User: The target is YrkD from Bacillales: MADVKNKYEYPQETKNRLKRIEGQVRGVLKMMEEDKDCKDVITQLSAARSAMDRAIGYIVAKNLETCIREAKEEGESAEELINEAVNMIVKSR

The starting binder is a nanobody: DVQLQASGGGSVQAGGSLRLSCVASQNIEDFPLLGWYRQVPGSQRERVALIIYDSTSYAGSVEGRFTISRDNAKNSIYLQMNNLKPEDSAVYYCRAVSRGSYWGQGTQVTVSS

Backbone model:
């Protein structure tokens, strides 16, 4: 029987968000190679970080029901798992 | 501290609609999480709908019927509830999370058969 536990789906939108972030990081490296001003480099890098936060939010939102179901199988409360996911998002800043 | 004021609850017949509003005491544009929860007496408070950064998530029981939204200019979070059912009867609480977690006082929704 095929192992289908952990049904987190990563739709193309999730991957596209990560591809944009990848491009942003490469752009920062190019700016460094061109000796661009440090303030401009930091600004671009901060934009990439914000895009990562949004990608995390998207992944959590799409998979929250699956995460809650798996926690119940391990005896954890659904509310506690929701709080942990929220805390991860807040603390990842 | 952030204070949240929930309103818009009331009594409605099954199949009807209500719109809940929640006004925050400060700008909520950059809050990582905004949401609505509900609670029936004797049960745990449950998630109804969340906005996580720019994404939304709904409990399966309300998906397709409820819509969460926000208006940053008004520091407000909304829950449009359509095709209401008796099992949607509960006290609804709004939530906003930044460094801390903040809750509104709740607004009662009662759906009659």
């Amino acid at each position: 029987m095929a192992d289908v536990k952990n049904k987190y789906e990563y739709p193309q939108e999730t991957k596209n968000r990560l591809k944009r972030i990848e491009g942003q990081v490469r752009g920062v490296l190019k700016m460094m190679e061109e000796d661009k001003d440090c303030k401009d480099v930091i600004t671009q890098l901060s934009a990439a970080r914000s895009a990562m936060d949004r990608a995390i939010g998207y992944i959590v939102a799409k998979n929250l029901e699956t995460c809650i179901r798996e926690a119940k199988e391990e005896g954890e409360s659904a509310e506690e798992l929701i709080n942990e996911a929220v805390n991860m998002i807040v603390k990842s800043r | 501290d952030v204070q949240l004021q929930a309103s818009g609850g009331g009594s409605v017949q099954a199949g009807g609609s209500l719109r809940l509003s929640c006004v925050a005491s400060q700008n909520i544009e950059d809050f990582p999480l905004l949401g609505w929860y509900r609670q029936v007496p004797g049960s745990q408070r449950e998630r109804v709908a969340l906005i996580i950064y720019d994404s939304t998530s709904y409990a399966g029981s309300v998906e397709g019927r409820f819509t969460i939204s926000r208006d940053n200019a008004k520091n407000s979070i909304y829950l449009q509830m359509n095709n209401l059912k008796p099992e949607d009867s509960a006290v609804y609480y709004c939530r906003a999370v930044s460094r801390g977690s903040y809750w509104g006082q709740g607004t009662q929704v009662t759906v009659s058969s």

Where does it sit?

Expert: It lies against the target's helices. All structures and rankings here are computed predictions, not measurements. Numbering runs sequentially along each chain, without an antibody scheme.

In the binder's CDR2 loop, I52 rests on target G57 and A61, Y53 on target D53, R54 and I89, and S55 on target Y58. Binder D54 meets target R54 and forms a salt bridge with target R17, while binder S57 hydrogen-bonds to the backbone of target A61. Binder L33 in CDR1 and V97 in CDR3 share target V86. Framework R47 lies along target L64 and I82 and pairs with target E65.

User: What do the binder mutations D30Y and V97I do?

Expert: The design ranks about the same as the start, which remains the working design. In CDR1, D30 has no stable partner, and tyrosine only grazes target R93. The larger I97 keeps target V86 and reaches V90, without evident benefit.

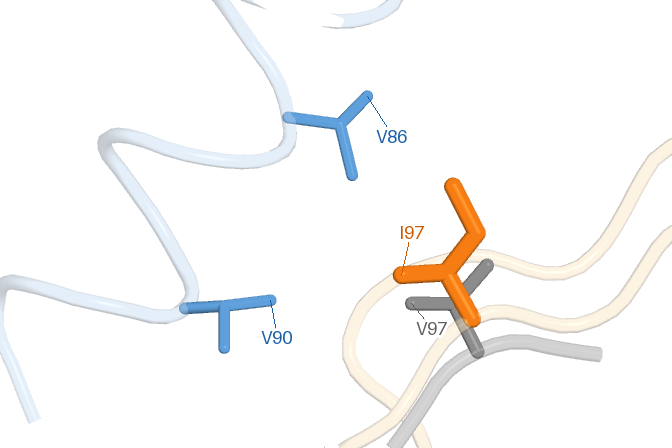
V97I beside target V86 and V90, with the old side chain gray, the new one orange and target residues blue. The close-ups each come from a single predicted structure, whose polar contacts are dashed; the text follows the consensus of the predictions, so the two can differ.

User: And Y53F with S57G?

Expert: That ranks worse. These CDR2 mutations remove the hydroxyl from the ring beside target D53, R54 and I89, and the serine side chain at target A61. The variant cannot be placed reliably, so its contacts are unknown, and either loss could matter.

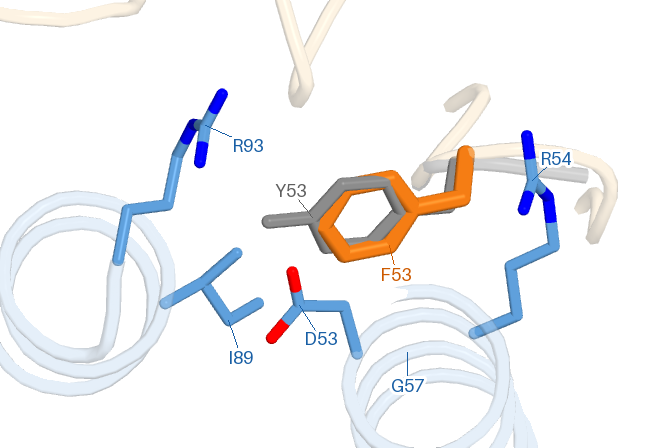
Y53F laid onto the earlier design's pose, with target D53, R54, G57, I89 and R93.

User: How about Y58D and R95K on the binder?

Expert: By the model, this design is less likely to bind. Binder Y58 in CDR2 only brushes target E65, as R95 in CDR3 does target N83. The new pose is uncertain, and those faint contacts don't explain the drop.

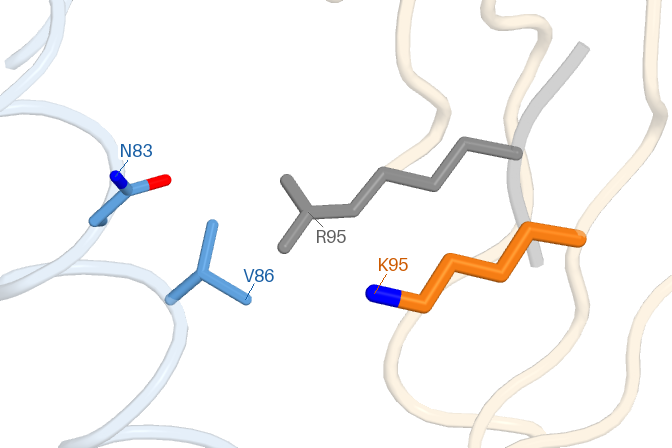
R95K with target N83 and V86.

User: What happens with T56I?

Expert: The ranking holds level. This CDR2 threonine skims target A61, while isoleucine finds no lasting contact. Binder D54 also loses its salt bridge to target R17, at no apparent cost.

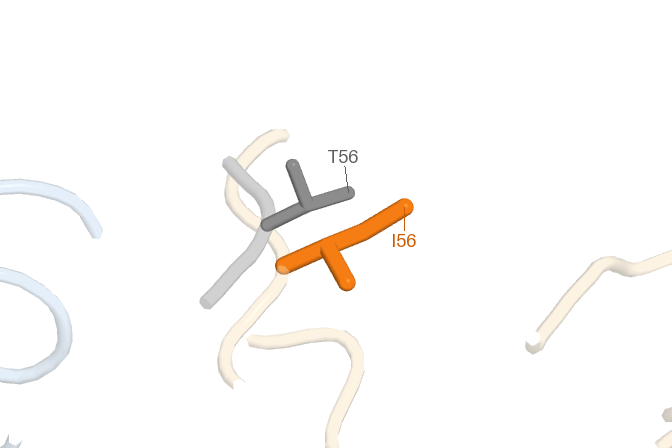
T56I, with no target residue close enough to draw.

User: What about V97I alone?

Expert: It ranks about the same, so valine stays. Isoleucine extends the hydrophobic contact from target V86 to V90, but binder Y53 loses target I89. The gain and loss may offset each other.

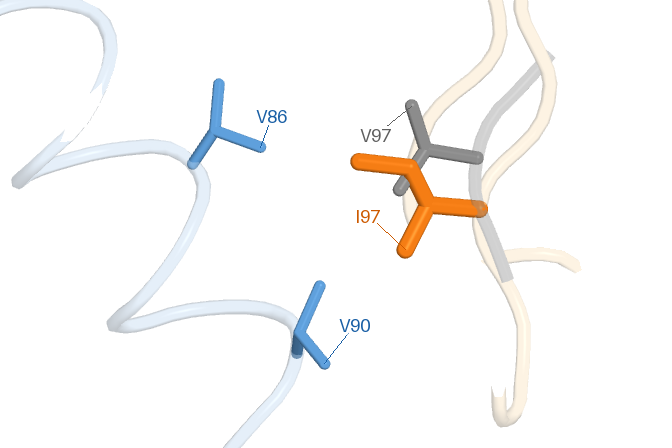
V97I next to target V86 and V90.

User: And D54F with T56V?

Expert: There is little change in rank, although the pose shifts. Binder F54 trades target R17 and R54 for Y58 and K62, and V56 loses the light touch on target A61.

Elsewhere, binder R47 and E63 gain salt bridges to target E79 and K72, respectively. However, binder R99 approaches the like-charged target R49, and contacts from binder R47, I52 and Y53 to target L64, G57 and D53 disappear. This looks like an even trade, and neither mutation is kept.

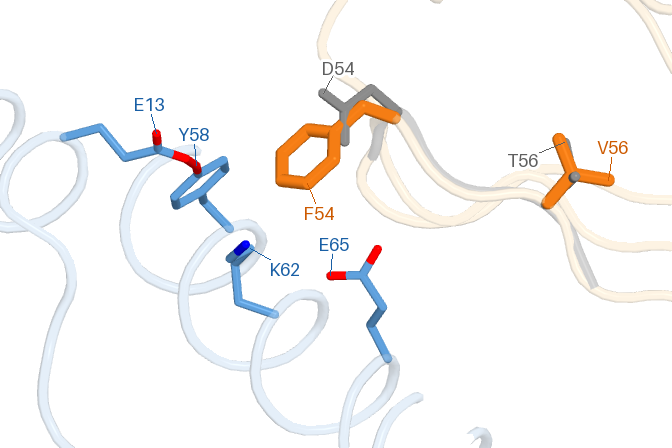
D54F and T56V with target E13, Y58, K62 and E65, the old binder laid onto the new pose.

User: How do S55E and S57D fare?

Expert: They rank worse. The original serines fit against target Y58 and A61, and no dependable arrangement emerges for their replacements. Burying larger, charged groups there may be costly, though the pair doesn't separate their effects.

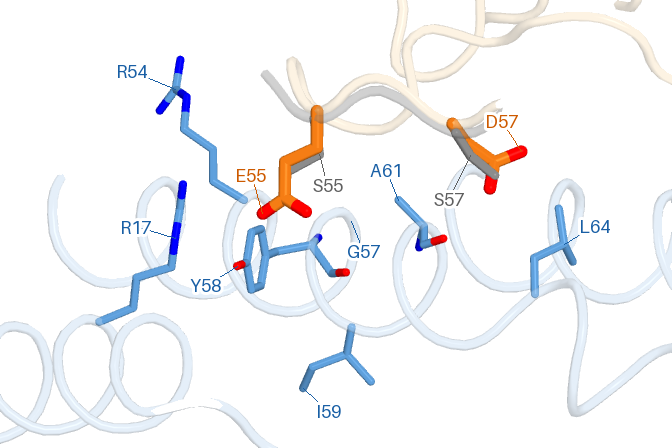
S55E and S57D laid onto the earlier design's pose, near target R17, R54, Y58, A61 and L64.

User: What about S55A with R95N?

Expert: This roughly ties with the working design. Alanine preserves the contact with target Y58, suggesting that the serine hydroxyl is dispensable, while N95 gives up a marginal contact with target N83. Binder Y53 loses target R54, and binder D54 its bridge to target R17.

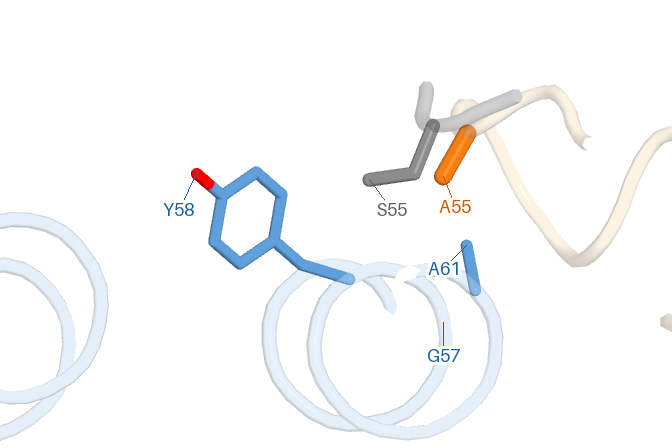
S55A with target G57, Y58 and A61.

User: And Y53R with S55Q?

Expert: The design ranks far worse. A flexible, positive side chain replaces the ring against target D53, R54 and I89, and a longer amide replaces the serine at target Y58. Both could disturb the fit of CDR2, but the pose is too uncertain to show how.

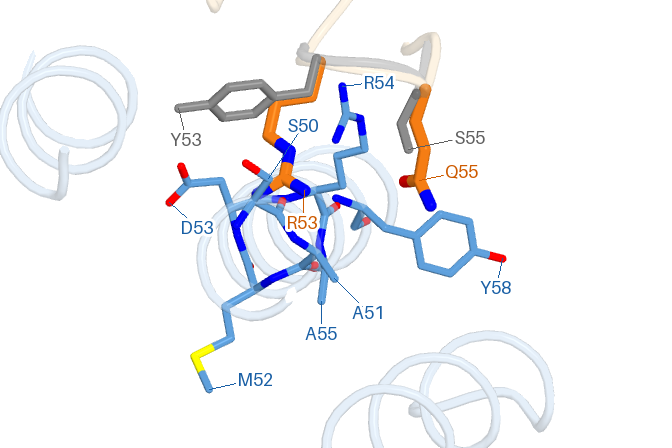
Y53R and S55Q laid onto the earlier design's pose, with target S50 through A55 and Y58.

User: What does S98N do?

Expert: It leaves the ranking essentially unchanged. Serine and asparagine alike only skim target V90 from CDR3, so this position seems peripheral. The start is still the working design.

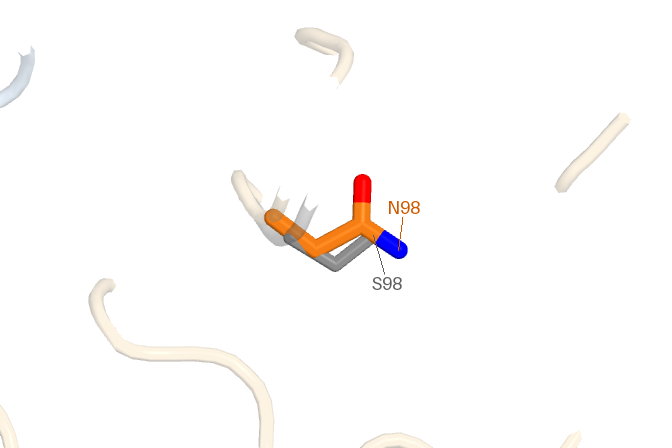
S98N, with no target residue near enough to be shown.

User: What about Y53R by itself?

Expert: It makes binding less likely, by the model. Arginine might seem a natural partner for target D53, yet the variant has no reliable placement. Tyrosine's broad ring probably suits the surface across target D53, R54 and I89 better. The steeper fall with S55Q suggests that glutamine adds its own penalty in that pair.

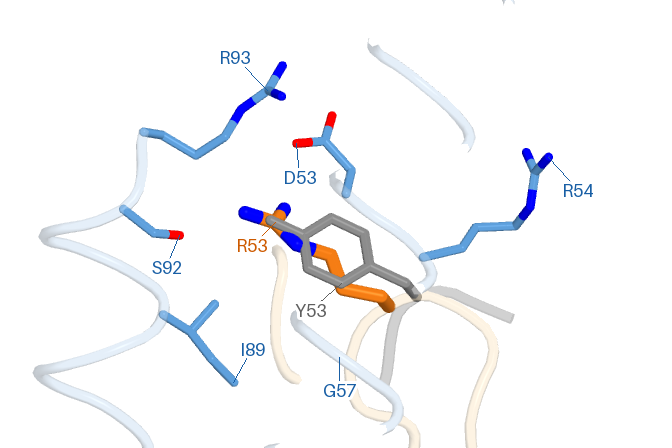
Y53R among target D53, R54, G57, I89, S92 and R93.

User: How about L33W with S98N?

Expert: This ranks far better and becomes the working design, with both mutations carried forward. In CDR1, leucine meets only target V86, whereas tryptophan spreads over target I82, A85, V86 and I89, a hydrophobic helix face suited to a large, flat ring. Binder I52 also gains target I89.

N98 still just grazes target V90. Since S98N alone makes little difference, W33 is the likely source of the gain.

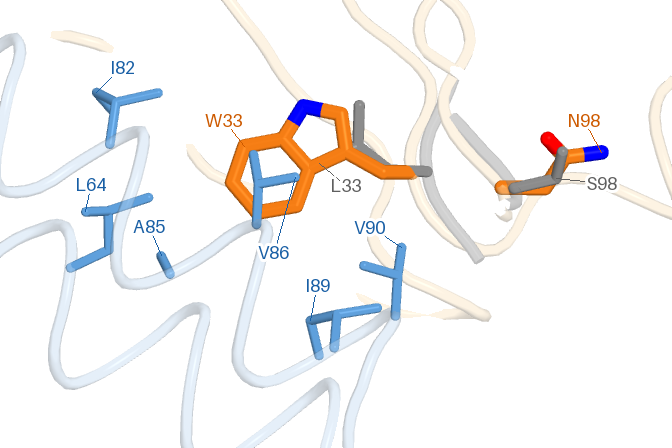
L33W and S98N with target L64, I82, A85, V86, I89 and V90.

User: What does S57L do on that background?

Expert: It ranks better and joins the working design. On this background, binder S57 sits only loosely against target A61, L64 and E65. Leucine settles against target L64 and E65, plausibly matching the former's hydrophobic side chain and the latter's carbon stem.

Binder Y53 gains target G57. The improvement comes despite binder D54 losing its bridge to target R17, and binder S55 loosening from target Y58.

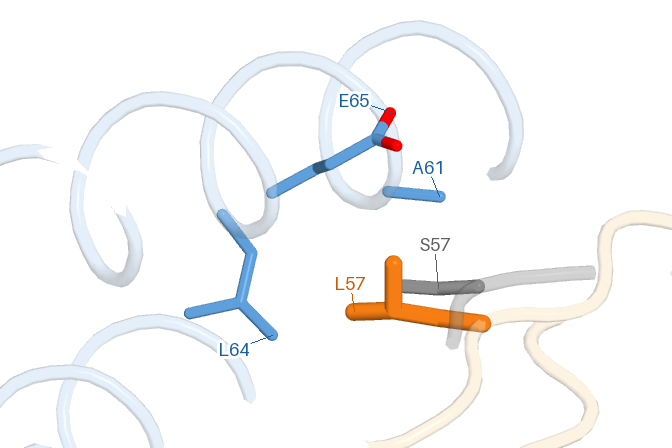
S57L with target A61, L64 and E65.

User: And Y53I with R95D?

Expert: By the model, this design is far less likely to bind. Isoleucine keeps target D53, G57 and I89 but loses R54, and D95 loses arginine's slight contact with target V86. Binder I52 gains target V60, while binder E63 comes near the similarly negative target E65. The missing ring and charge repulsion may both contribute, but neither mutation can be blamed alone.

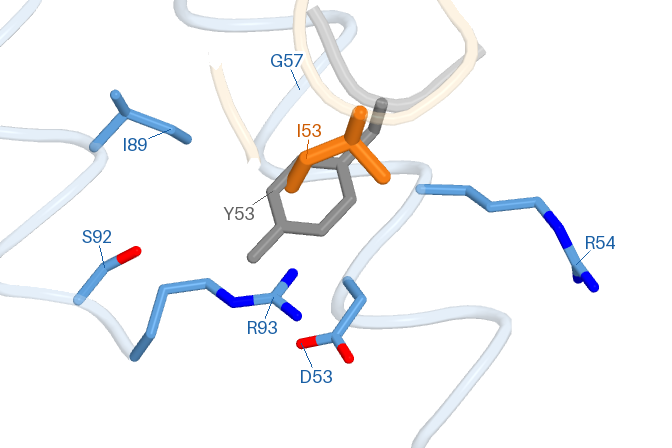
Y53I with target D53, R54, G57, I89, S92 and R93.

User: What happens with L50I?

Expert: It ranks worse. This CDR2 leucine lightly touches target L64 and I82, and isoleucine retains only the touch on L64. Branching nearer the backbone may fit less well, though such faint contacts explain little.

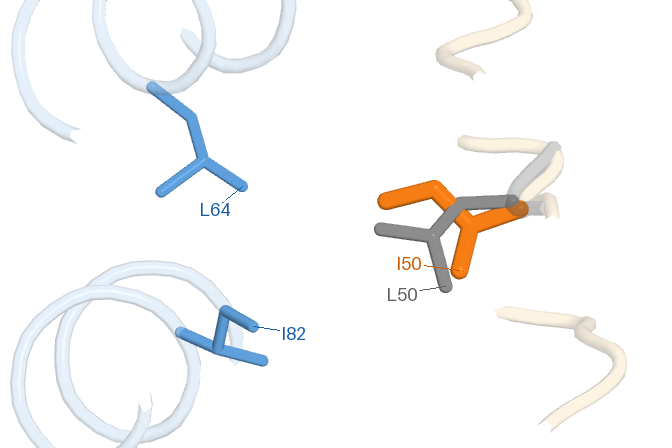
L50I beside target L64 and I82.

User: And Y53F with S55G?

Expert: That pair ranks far worse. Binder Y53 lies against target D53, R54, G57 and I89, and S55 brushes target G57, Y58 and A61, but the variant's contacts cannot be trusted. Losing the tyrosine hydroxyl, loosening the loop with glycine, or both could be responsible.

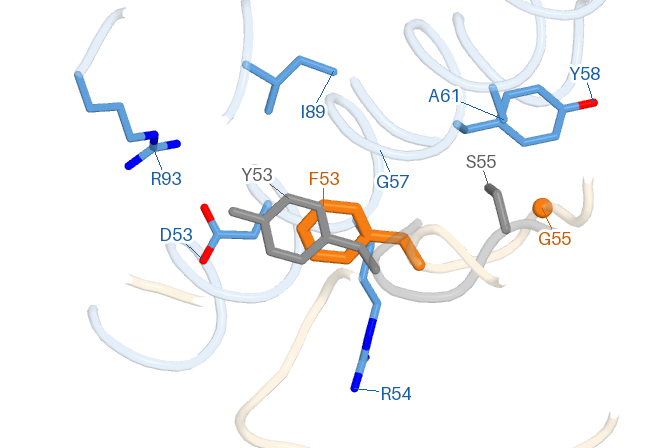
Y53F and S55G with target D53, R54, G57, Y58, A61, I89 and R93.

User: Which design ranks best overall?

Expert: The one carrying L33W, S57L and S98N: DVQLQASGGGSVQAGGSLRLSCVASQNIEDFPWLGWYRQVPGSQRERVALIIYDSTLYAGSVEGRFTISRDNAKNSIYLQMNNLKPEDSAVYYCRAVNRGSYWGQGTQVTVSS

It ranks far better than the start, with moderate confidence in its predicted interface.

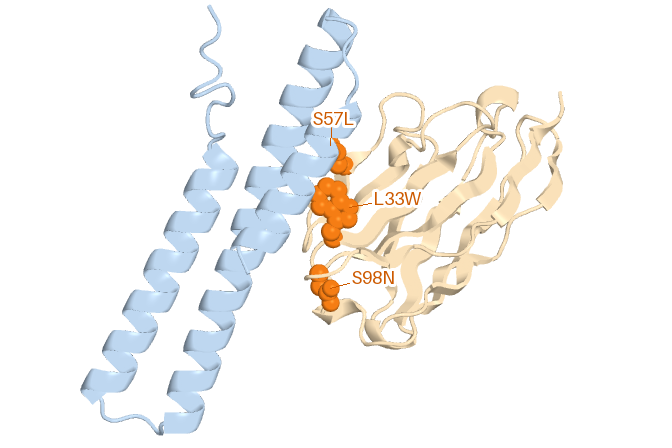
The whole final complex, target pale blue and binder pale orange, with the L33W, S57L and S98N side chains as orange spheres.

User: What does this target want from a binder?

Expert: The predictions favor hydrophobic coverage of its helices: a large aromatic at binder position 33 over target I82, A85, V86 and I89, and leucine at binder position 57 against target L64 and E65. They also favor keeping binder Y53 across target D53, R54, G57 and I89. Every design replacing it ranks lower, although only arginine is tested alone.

Around these, binder I52 meets target G57, A61 and I89, binder P32 meets target I89 and R93, and binder V97 meets target V86. Framework R47 lies on target I68 and I82. Polar support comes from binder Q44 hydrogen-bonding to target E79 and binder D54 forming a salt bridge with target R54, while the bridge to target R17 appears dispensable.

On the binder, the predictions show no gain from extra bulk at 56, 97 or 98. They disfavor isoleucine at 50, paired acids at 55 and 57, and Y58D combined with R95K.